# Designing a minibinder against an exposed strand of RimP

An exposed β-strand edge offers backbone hydrogen bonds, but water can satisfy those too. A binder has to pair with the strand while also suiting the greasy and charged side chains around it. That is the problem posed by this site on ribosome maturation factor RimP from Deferribacter.

Target sequence: MDVLSNSIKEKVKSYLEENVKNEFLDIYDIQFRREKSGWVLRIFIEGDNVGLSDCISVSKQVSKWLDEVDIIPYENYNLEVSTPGATREIRNLDEFKKYIGKYCKIKLVEHDKYGRKNYKGYIKNVEGDIITLFVEEENKEFEIDYYLVKKANLEIKF

Starting binder, 63 residues: DKVLDELFEQAREFVEEVKKLKSDKEVIYEKTVTAEDDGKIYELIIKIVKNPMEVVLRLPRNK

In silico complex, binder last:
Amino acid sequence: MDVLSNSIKEKVKSYLEENVKNEFLDIYDIQFRREKSGWVLRIFIEGDNVGLSDCISVSKQVSKWLDEVDIIPYENYNLEVSTPGATREIRNLDEFKKYIGKYCKIKLVEHDKYGRKNYKGYIKNVEGDIITLFVEEENKEFEIDYYLVKKANLEIKF
Amino acid sequence: DKVLDELFEQAREFVEEVKKLKSDKEVIYEKTVTAEDDGKIYELIIKIVKNPMEVVLRLPRNK
Repeated sequence: MDVLSNSIKEKVKSYLEENVKNEFLDIYDIQFRREKSGWVLRIFIEGDNVGLSDCISVSKQVSKWLDEVDIIPYENYNLEVSTPGATREIRNLDEFKKYIGKYCKIKLVEHDKYGRKNYKGYIKNVEGDIITLFVEEENKEFEIDYYLVKKANLEIKF
Repeated sequence: DKVLDELFEQAREFVEEVKKLKSDKEVIYEKTVTAEDDGKIYELIIKIVKNPMEVVLRLPRNK
């Protein structure tokens, strides 16, 4: 992630916190990155009753603001607003605890004691810094050290 | 904006269609909708994850 992309994310974050966030709607995450489809500004919103109408409202508000301030230097990009959903990033141990029972994907910074770098499975338990993951295809539980986790997301099981 | 409102109304219709579908499994639906203004075509990409219901709206932007 480069300096320009971080600057854009911080400006978007400041706008959202000042103009969009309220007691019913929180900003879960903001991403600005180059993807196969081009540059994507992605905003995740959440709250007890946050759904389509809120995604629409935020999309309209941010779209208008981006037309006014012209902070993104690329001729084409995608504005994406979503609920965190089935593919949301799991960002810390507390979120892993919150999502016990959910299906997820975990990528490690390096191979662990099992010789693995990637996992897909159900979160069975979180104790201290250890995540217990059930990998259904192998019918086996794995103990994953949280501090080896590079990236984790809730995942859609097919 | 008139074209954006048209796109978002199509998104509402699509979500209502998906809500009526009965499934006890997680299913992903995707649709691209379009609207025209002054000969320009605008699009919105809607992705819905059902059970639980989650929504993604992607709006391509051009200068």

The binder's third strand pairs with target residues 75 to 83, while its first helix lies against a target helix. Nothing here is measured in a lab: the structures are computed, and each effect is judged from the predicted interface. Edits always refer to the binder, and each design is compared with the parent, meaning the best design so far.

## 1. L57R+R61I

Binder L57 rests against target L52, C55 and I56, and pairs its backbone with V81. Binder R61 forms a salt bridge with target D67 and hydrogen bonds with S63 and Y77.

The design ranks far worse, and its placement on the target is uncertain. Putting charge into a hydrophobic patch and removing a salt bridge could both contribute.

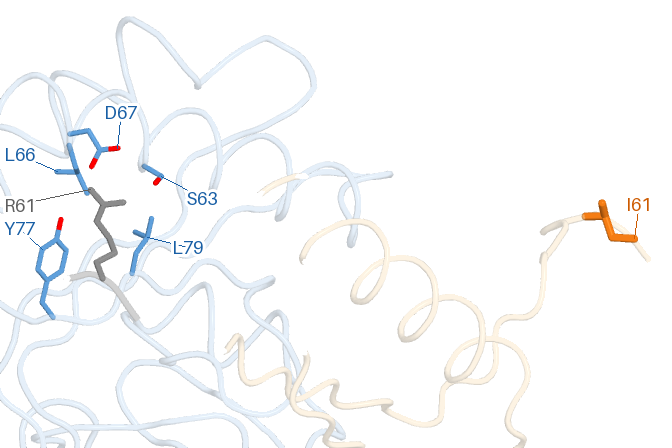
R61I laid onto the parent's pose near target S63, D67 and Y77, with the old side chain gray, the new one orange and target residues blue. Throughout, dashed lines are the polar contacts of just the one model drawn; some don't hold up in repeat predictions, and the text doesn't count them.

## 2. D5Y+L59N+K63W

Binder D5 makes a salt bridge with target K60. Binder L59 and K63 pair through their backbones with target L79 and E75, respectively.

Predicted binding is greatly reduced, with no reliable arrangement to inspect. Tyrosine cannot keep the salt bridge, and asparagine is a poor strand former, but neither can be singled out.

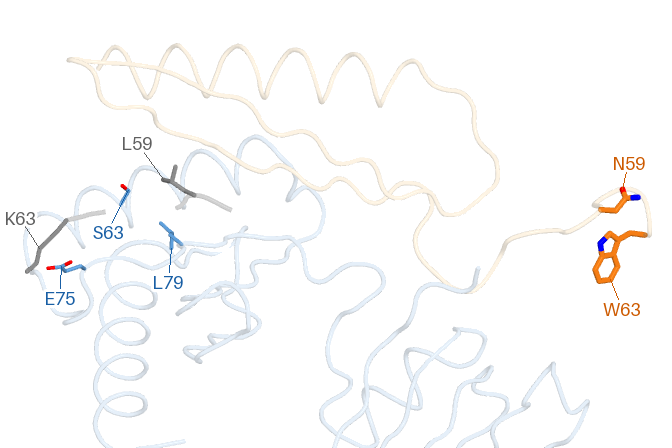
K63W and L59N laid onto the parent's pose, near target S63, E75 and L79.

## 3. L57H+R61L

These edits replace the leucine that meets target L52, C55 and I56, and the arginine that reaches target D67.

The result is a large predicted loss, and the binder has no well-defined position. Polar histidine plausibly suits the greasy patch poorly, while leucine offers the aspartate no charge partner. As in design 1, the effects cannot be separated.

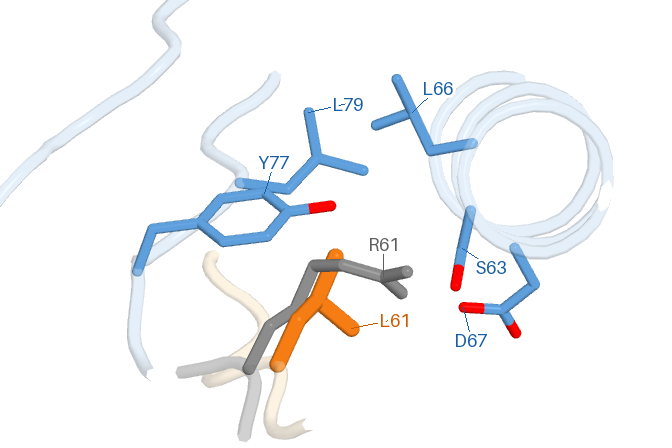
R61L near target S63, D67 and Y77.

## 4. R58Q+L59V+K63M

Binder R58 forms salt bridges with target E35 and E80 and a hydrogen bond with S37, despite the like charge of target R42 nearby. Binder L59 and K63 take part in the strand pairing.

Predicted affinity falls sharply. Losing positive charges beside acidic residues may matter, but the modelled complex is too uncertain to show a cause.

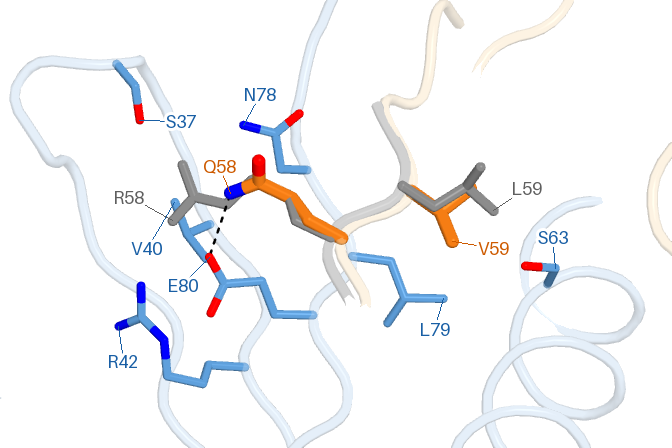
R58Q and L59V near target S37, N78, L79 and E80.

## 5. E54L+R58K

Binder E54 hydrogen-bonds to target T83 and touches G85, while binder R58 engages target E35 and E80.

The pair is computed to be strongly unfavorable. L54 lies against target T83, P84 and G85 without the hydrogen bond. K58 touches target N78 and E80 but forms no salt bridge, so keeping a charge does not guarantee keeping its contacts. Either edit could be responsible.

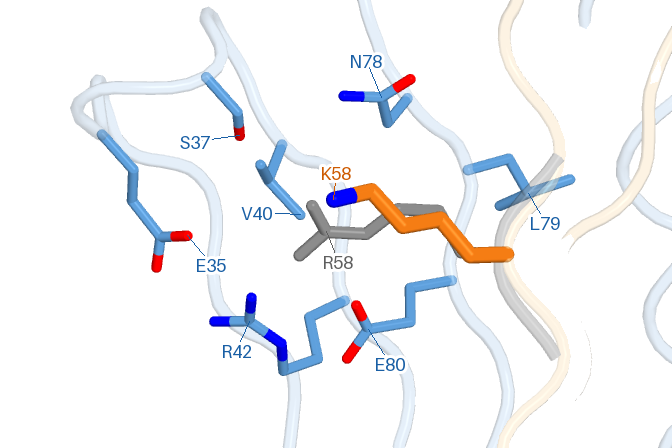
R58K near target E35, S37 and E80.

## 6. V55Y+P60R

Binder V55 meets target T83 through its backbone alone. Binder P60 only grazes target Y77 and N78.

This design ranks better and becomes the parent. Y55 keeps the backbone bonds and lays its ring against target G51 and L52. R60 hydrogen-bonds to target N76 and the backbone of S37, and binder R58 now also touches target V40. Both edits add contacts, and removing a proline may also help the strand, so neither gets sole credit.

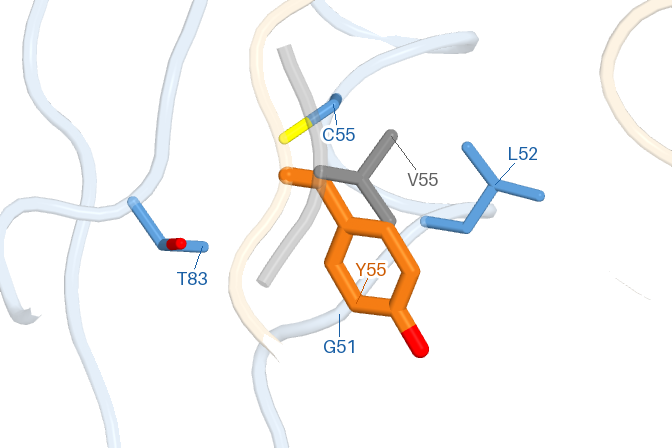
V55Y near target G51, L52 and T83.

## 7. F8M+L59F+R60H

Binder F8 covers target I56, S59 and K60. Binder L59 pairs with target L79, and R60 reaches target S37 and N76.

Predicted binding is reduced. M8 retains only target I56, F59 keeps the backbone pairing, and H60 hydrogen-bonds to target N78 in place of the arginine's partners. Thinner coverage of the target helix and shorter reach at position 60 are both plausible costs.

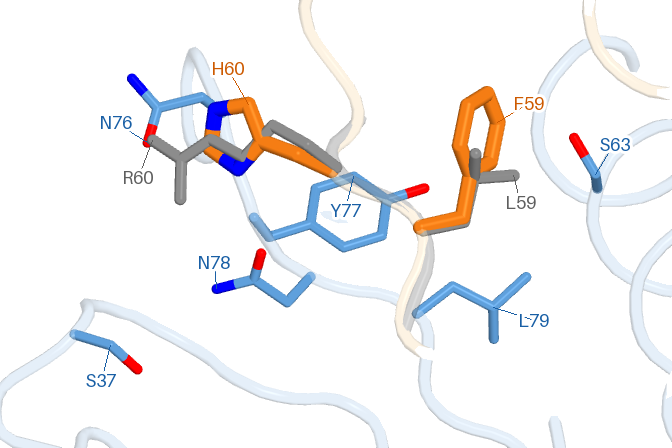
R60H and L59F near target S37, N76, N78 and L79.

## 8. K50G+E54Q

Binder K50 sits in a loop with no lasting target contact. Binder E54 hydrogen-bonds to target T83.

The design ranks worse. Q54 bonds to the backbone of target T83 and touches P84 and G85, while G50 stays clear of the target. These contacts do not explain the drop, though glycine might loosen the binder's loop.

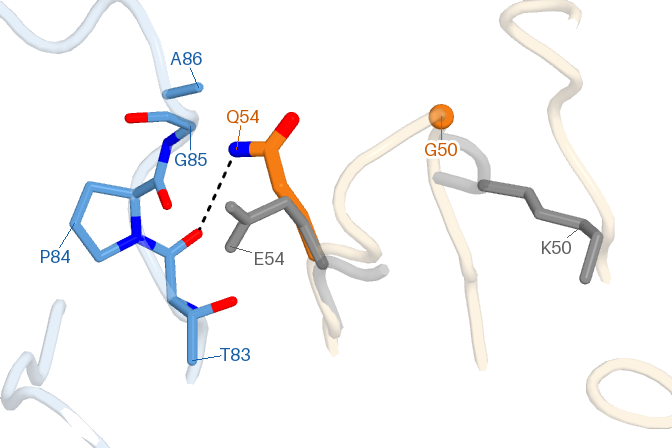
E54Q and K50G with target T83, P84 and G85.

## 9. A11V+R58M

Binder A11 just brushes target L52. Binder R58 holds its salt bridges with target E35 and E80.

Predicted binding is essentially unchanged, and the parent stays. V11 makes firmer contact with target L52, although binder L57 loses its own contact there. M58 touches only target N78. Either the salt bridges are worth little, perhaps because target R42 repels the arginine, or the valine compensates.

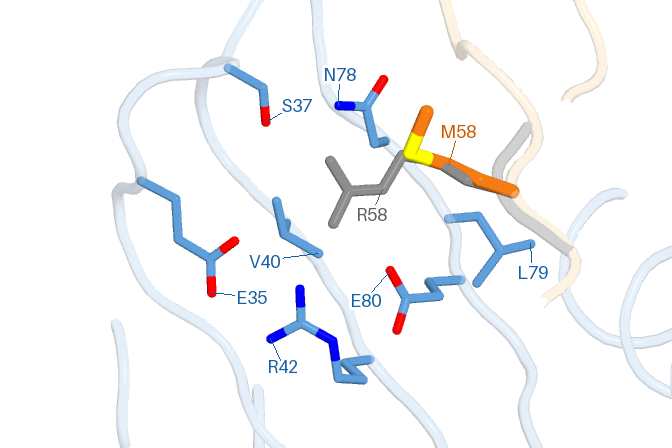
R58M near target E35, R42, N78 and E80.

## 10. D5E+L57Q

Binder D5 pairs with the charge of target K60, and binder L57 sits against target L52, C55 and I56.

The predicted loss is large, leaving no trustworthy placement. D5E keeps its charge, so suspicion falls mainly on the polar amide introduced at the hydrophobic patch, though that edit is not tested alone.

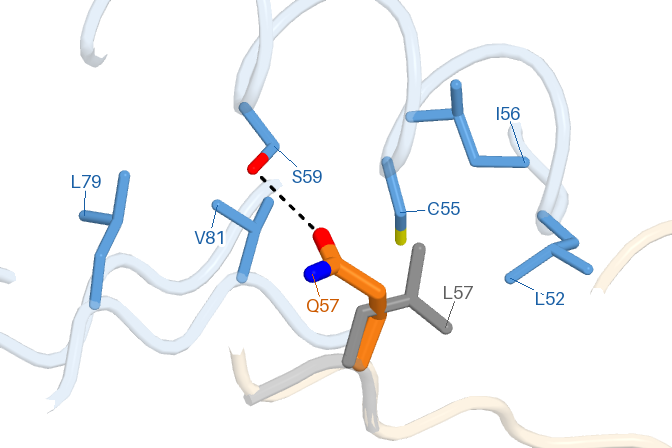
L57Q near target L52, C55 and I56.

## 11. P52Q+L57I

Binder P52 is a loop residue with no steady hold on the target. Binder L57 loses its place on the hydrophobic patch to its own isomer.

The design ranks far worse. I57 keeps target L52 and the backbone pairing with V81, but no longer reaches C55 or I56. Branching closer to the backbone probably fits less well, suggesting that shape matters along with hydrophobicity. Q52 makes no stable target contact, but could alter the loop.

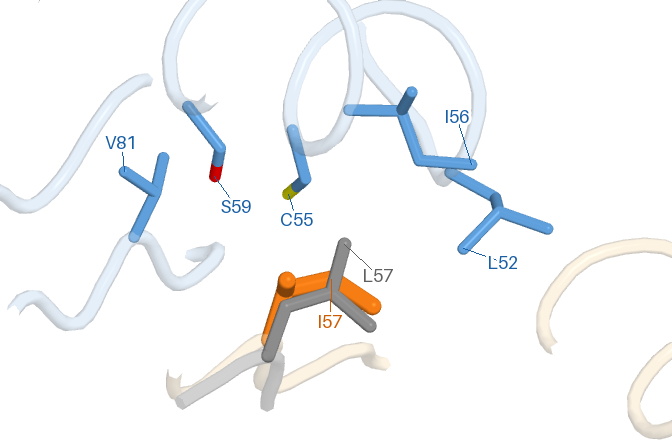
L57I near target L52, C55, I56 and V81.

## 12. E54I+K63Y

Binder E54 hydrogen-bonds to target T83. In this parent, binder K63 forms a salt bridge with target D70, bonds to the backbone of I72 and lies along Y74 and E75.

Predicted affinity falls. I54 touches only target G85, and Y63 keeps only its backbone pairing with target E75. Both ends of the strand lose polar contacts, which probably accounts for the decline.

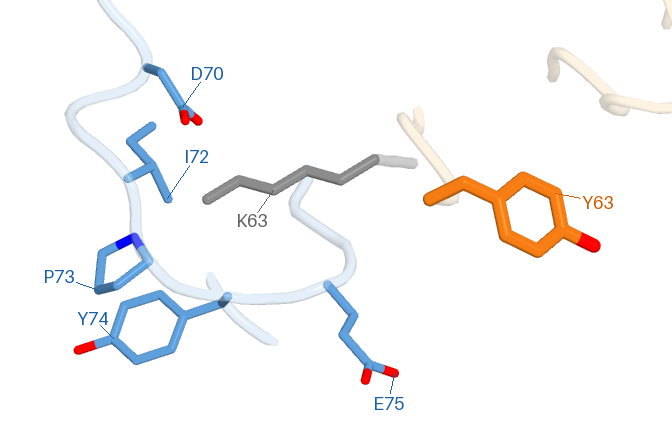
K63Y near target D70, I72, Y74 and E75.

## 13. A11K+R60S+K63N

Binder A11 lies at the edge of target L52. Binder R60 reaches target S37 and N76, and binder K63 reaches target D70.

This combination is computed to be very unfavorable, and the binder cannot be placed with confidence. A charge arrives beside a leucine while long basic side chains become short and neutral. Any of these could hurt.

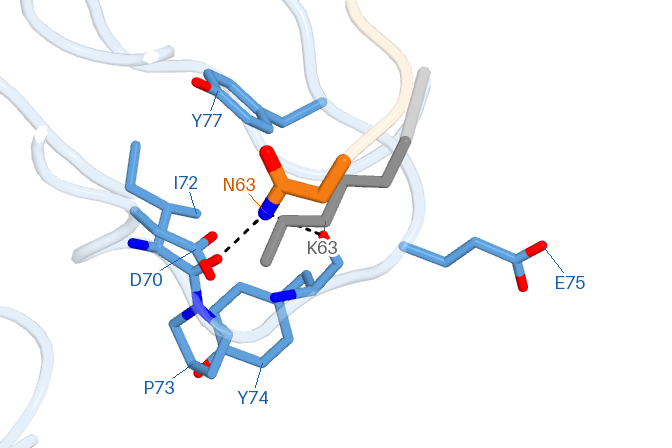
K63N near target D70, I72 and E75.

## 14. Y55D+L59A

Binder Y55 covers target G51 and L52, and binder L59 pairs with target L79.

Predicted binding is heavily reduced, and the docking is uncertain. Aspartate cannot replace the ring's nonpolar surface, and both new residues favor strands less than the old ones, so the pairing itself may suffer.

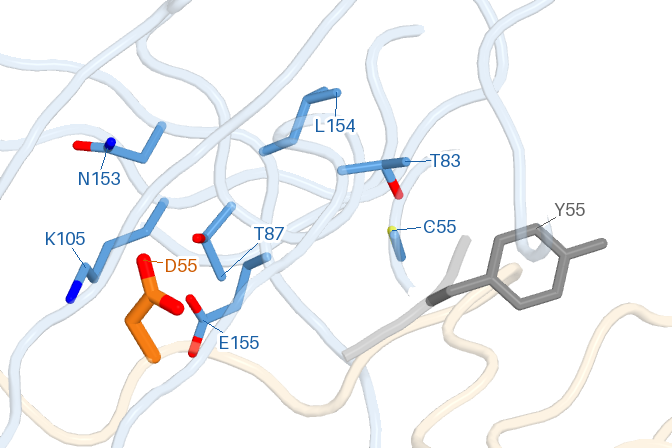
Y55D laid onto the parent's pose, with target C55, T83, T87 and K105 among the residues drawn.

## 15. A11I+R58S

Binder A11 has only marginal contact with target L52, while binder R58 engages target E35, S37 and E80.

The design ranks about level with the parent, which is retained. I11 presses against target L52, binder L57 again loses that contact, and S58 hardly meets the target. As in design 9, the arginine appears dispensable, at least alongside a larger hydrophobic residue at 11.

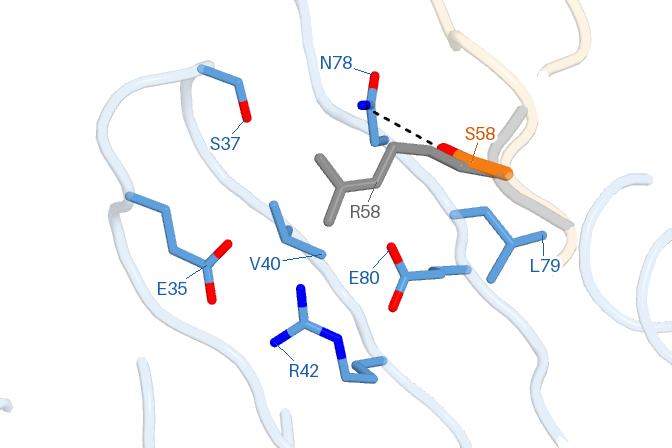
R58S near target E35, S37 and E80.

## 16. V49Y+E54Q+R61K

Binder V49, in the second strand, has no regular target contact. Binder E54 bonds to target T83, and binder R61 to target S63, D67 and Y77.

The result is a predicted gain, and all three edits enter the parent. K61 keeps the salt bridge with target D67 and a hydrogen bond to S63. Q54 bonds to the backbone of target P84, and Y49 remains off the interface. Binder Y55 and R60 gain hydrogen bonds to target S82 and N78, respectively, so the strand may sit better. E54Q also appears in design 8, which ranks worse, so it cannot simply take the credit.

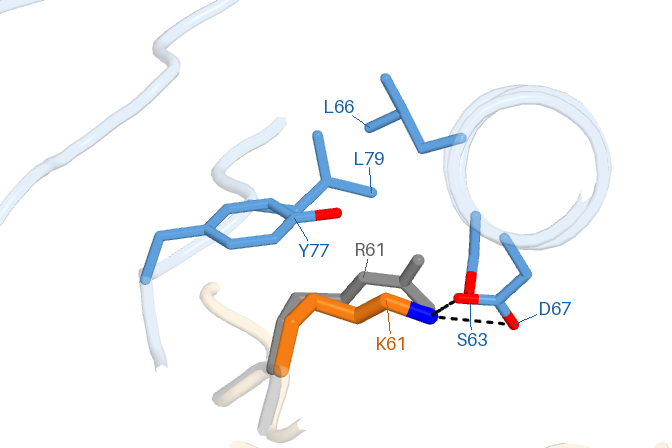
R61K near target S63, D67 and Y77.

## 17. F8K+R58M

Binder F8 spans target I56, S59 and K60, and binder R58 bridges to target E35 and E80.

Predicted affinity drops steeply. K8 touches target S53 and I56 and hydrogen-bonds to target S57. The helix seems to shift, as binder D1 replaces D5 opposite target K60 and binder R12 loses target S53 and I56. M58 touches only target N78. Because R58M is tolerated in design 9, F8K is the likelier cause, although that design has A11V and a different parent.

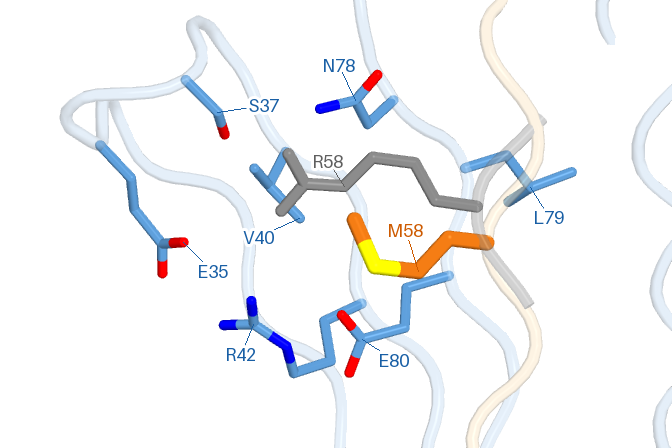
R58M near target E35, N78 and E80.

## 18. Y55W+V56T+N62W

Binder Y55 lies on target G51 and L52, and binder V56 on target E80 and S82. Binder N62 skims target E75 and N76.

The design ranks much worse. Yet W55 keeps the tyrosine's contacts, T56 adds a hydrogen bond to target S82, and W62 meets target N76. Binder R60 loses its bond to target N78, but the contacts do not explain so large a drop.

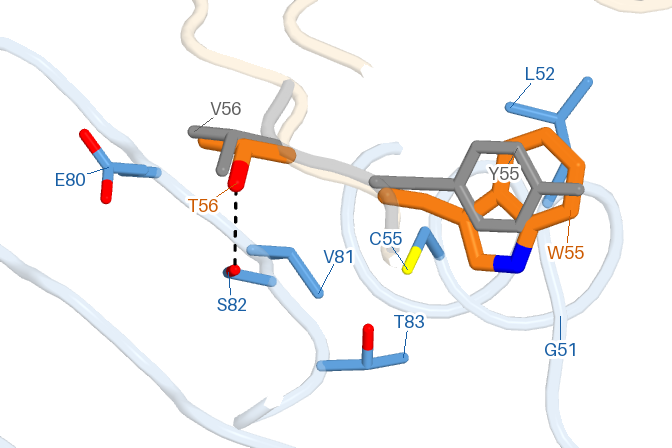
Y55W and V56T near target G51, L52, E80 and S82.

## 19. Y55P+K61R+K63R

Binder Y55 covers target G51 and L52 and makes backbone bonds to S82 and T83. Binder K61 and K63 pair with target D67 and D70, respectively.

This is a predicted loss. Both arginines keep the salt bridges, whereas P55 touches only target L52. Proline has no backbone NH to donate, so the lost strand pairing is the most likely cause.

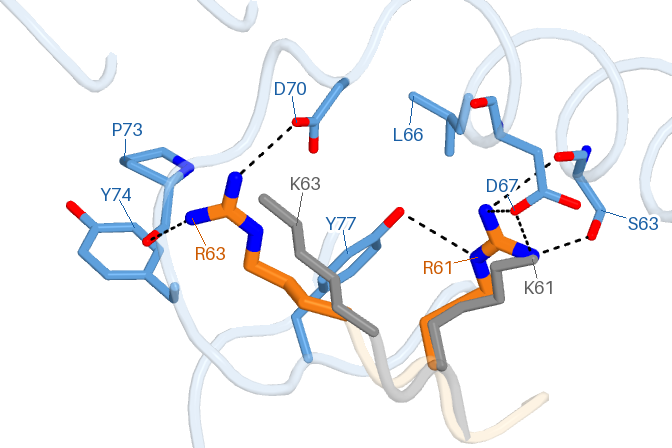
K61R and K63R near target S63, D67, D70 and Y74.

## What this target wants from a binder

The best design overall is design 16, carrying V49Y+E54Q+V55Y+P60R+R61K. It ranks far better than the start, and its interface is predicted with confidence.

Final sequence: DKVLDELFEQAREFVEEVKKLKSDKEVIYEKTVTAEDDGKIYELIIKIYKNPMQYVLRLRKNK

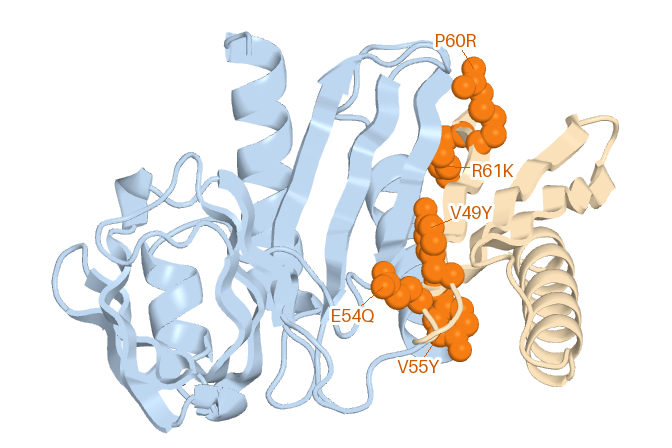
The final complex, with the target pale blue, the binder pale orange and side chains that differ from the start as orange spheres.

Since every design combines edits, these preferences are inferences. The predictions favor a continuous strand, paired through binder positions 55, 57, 59, 61 and 63. Toward the target helix, they favor nonpolar surfaces: leucine at 57 against target L52, C55 and I56, phenylalanine at 8 over target I56, and tyrosine at 55 over target G51 and L52. Every design that replaces L57, F8 or L59 ranks worse.

At the strand's end, they favor long basic side chains at 61 and 63, facing target D67 and D70, with arginine at 60 reaching target S37, N76 and N78. Position 54 seems to suit a hydrogen-bonding side chain. Binder R58 looks more negotiable than its salt bridges suggest, at least with valine or isoleucine at 11.

The predictions argue against charge or polar groups on the hydrophobic patch, proline in the pairing strand, and assuming that a similar or larger side chain will fit equally well.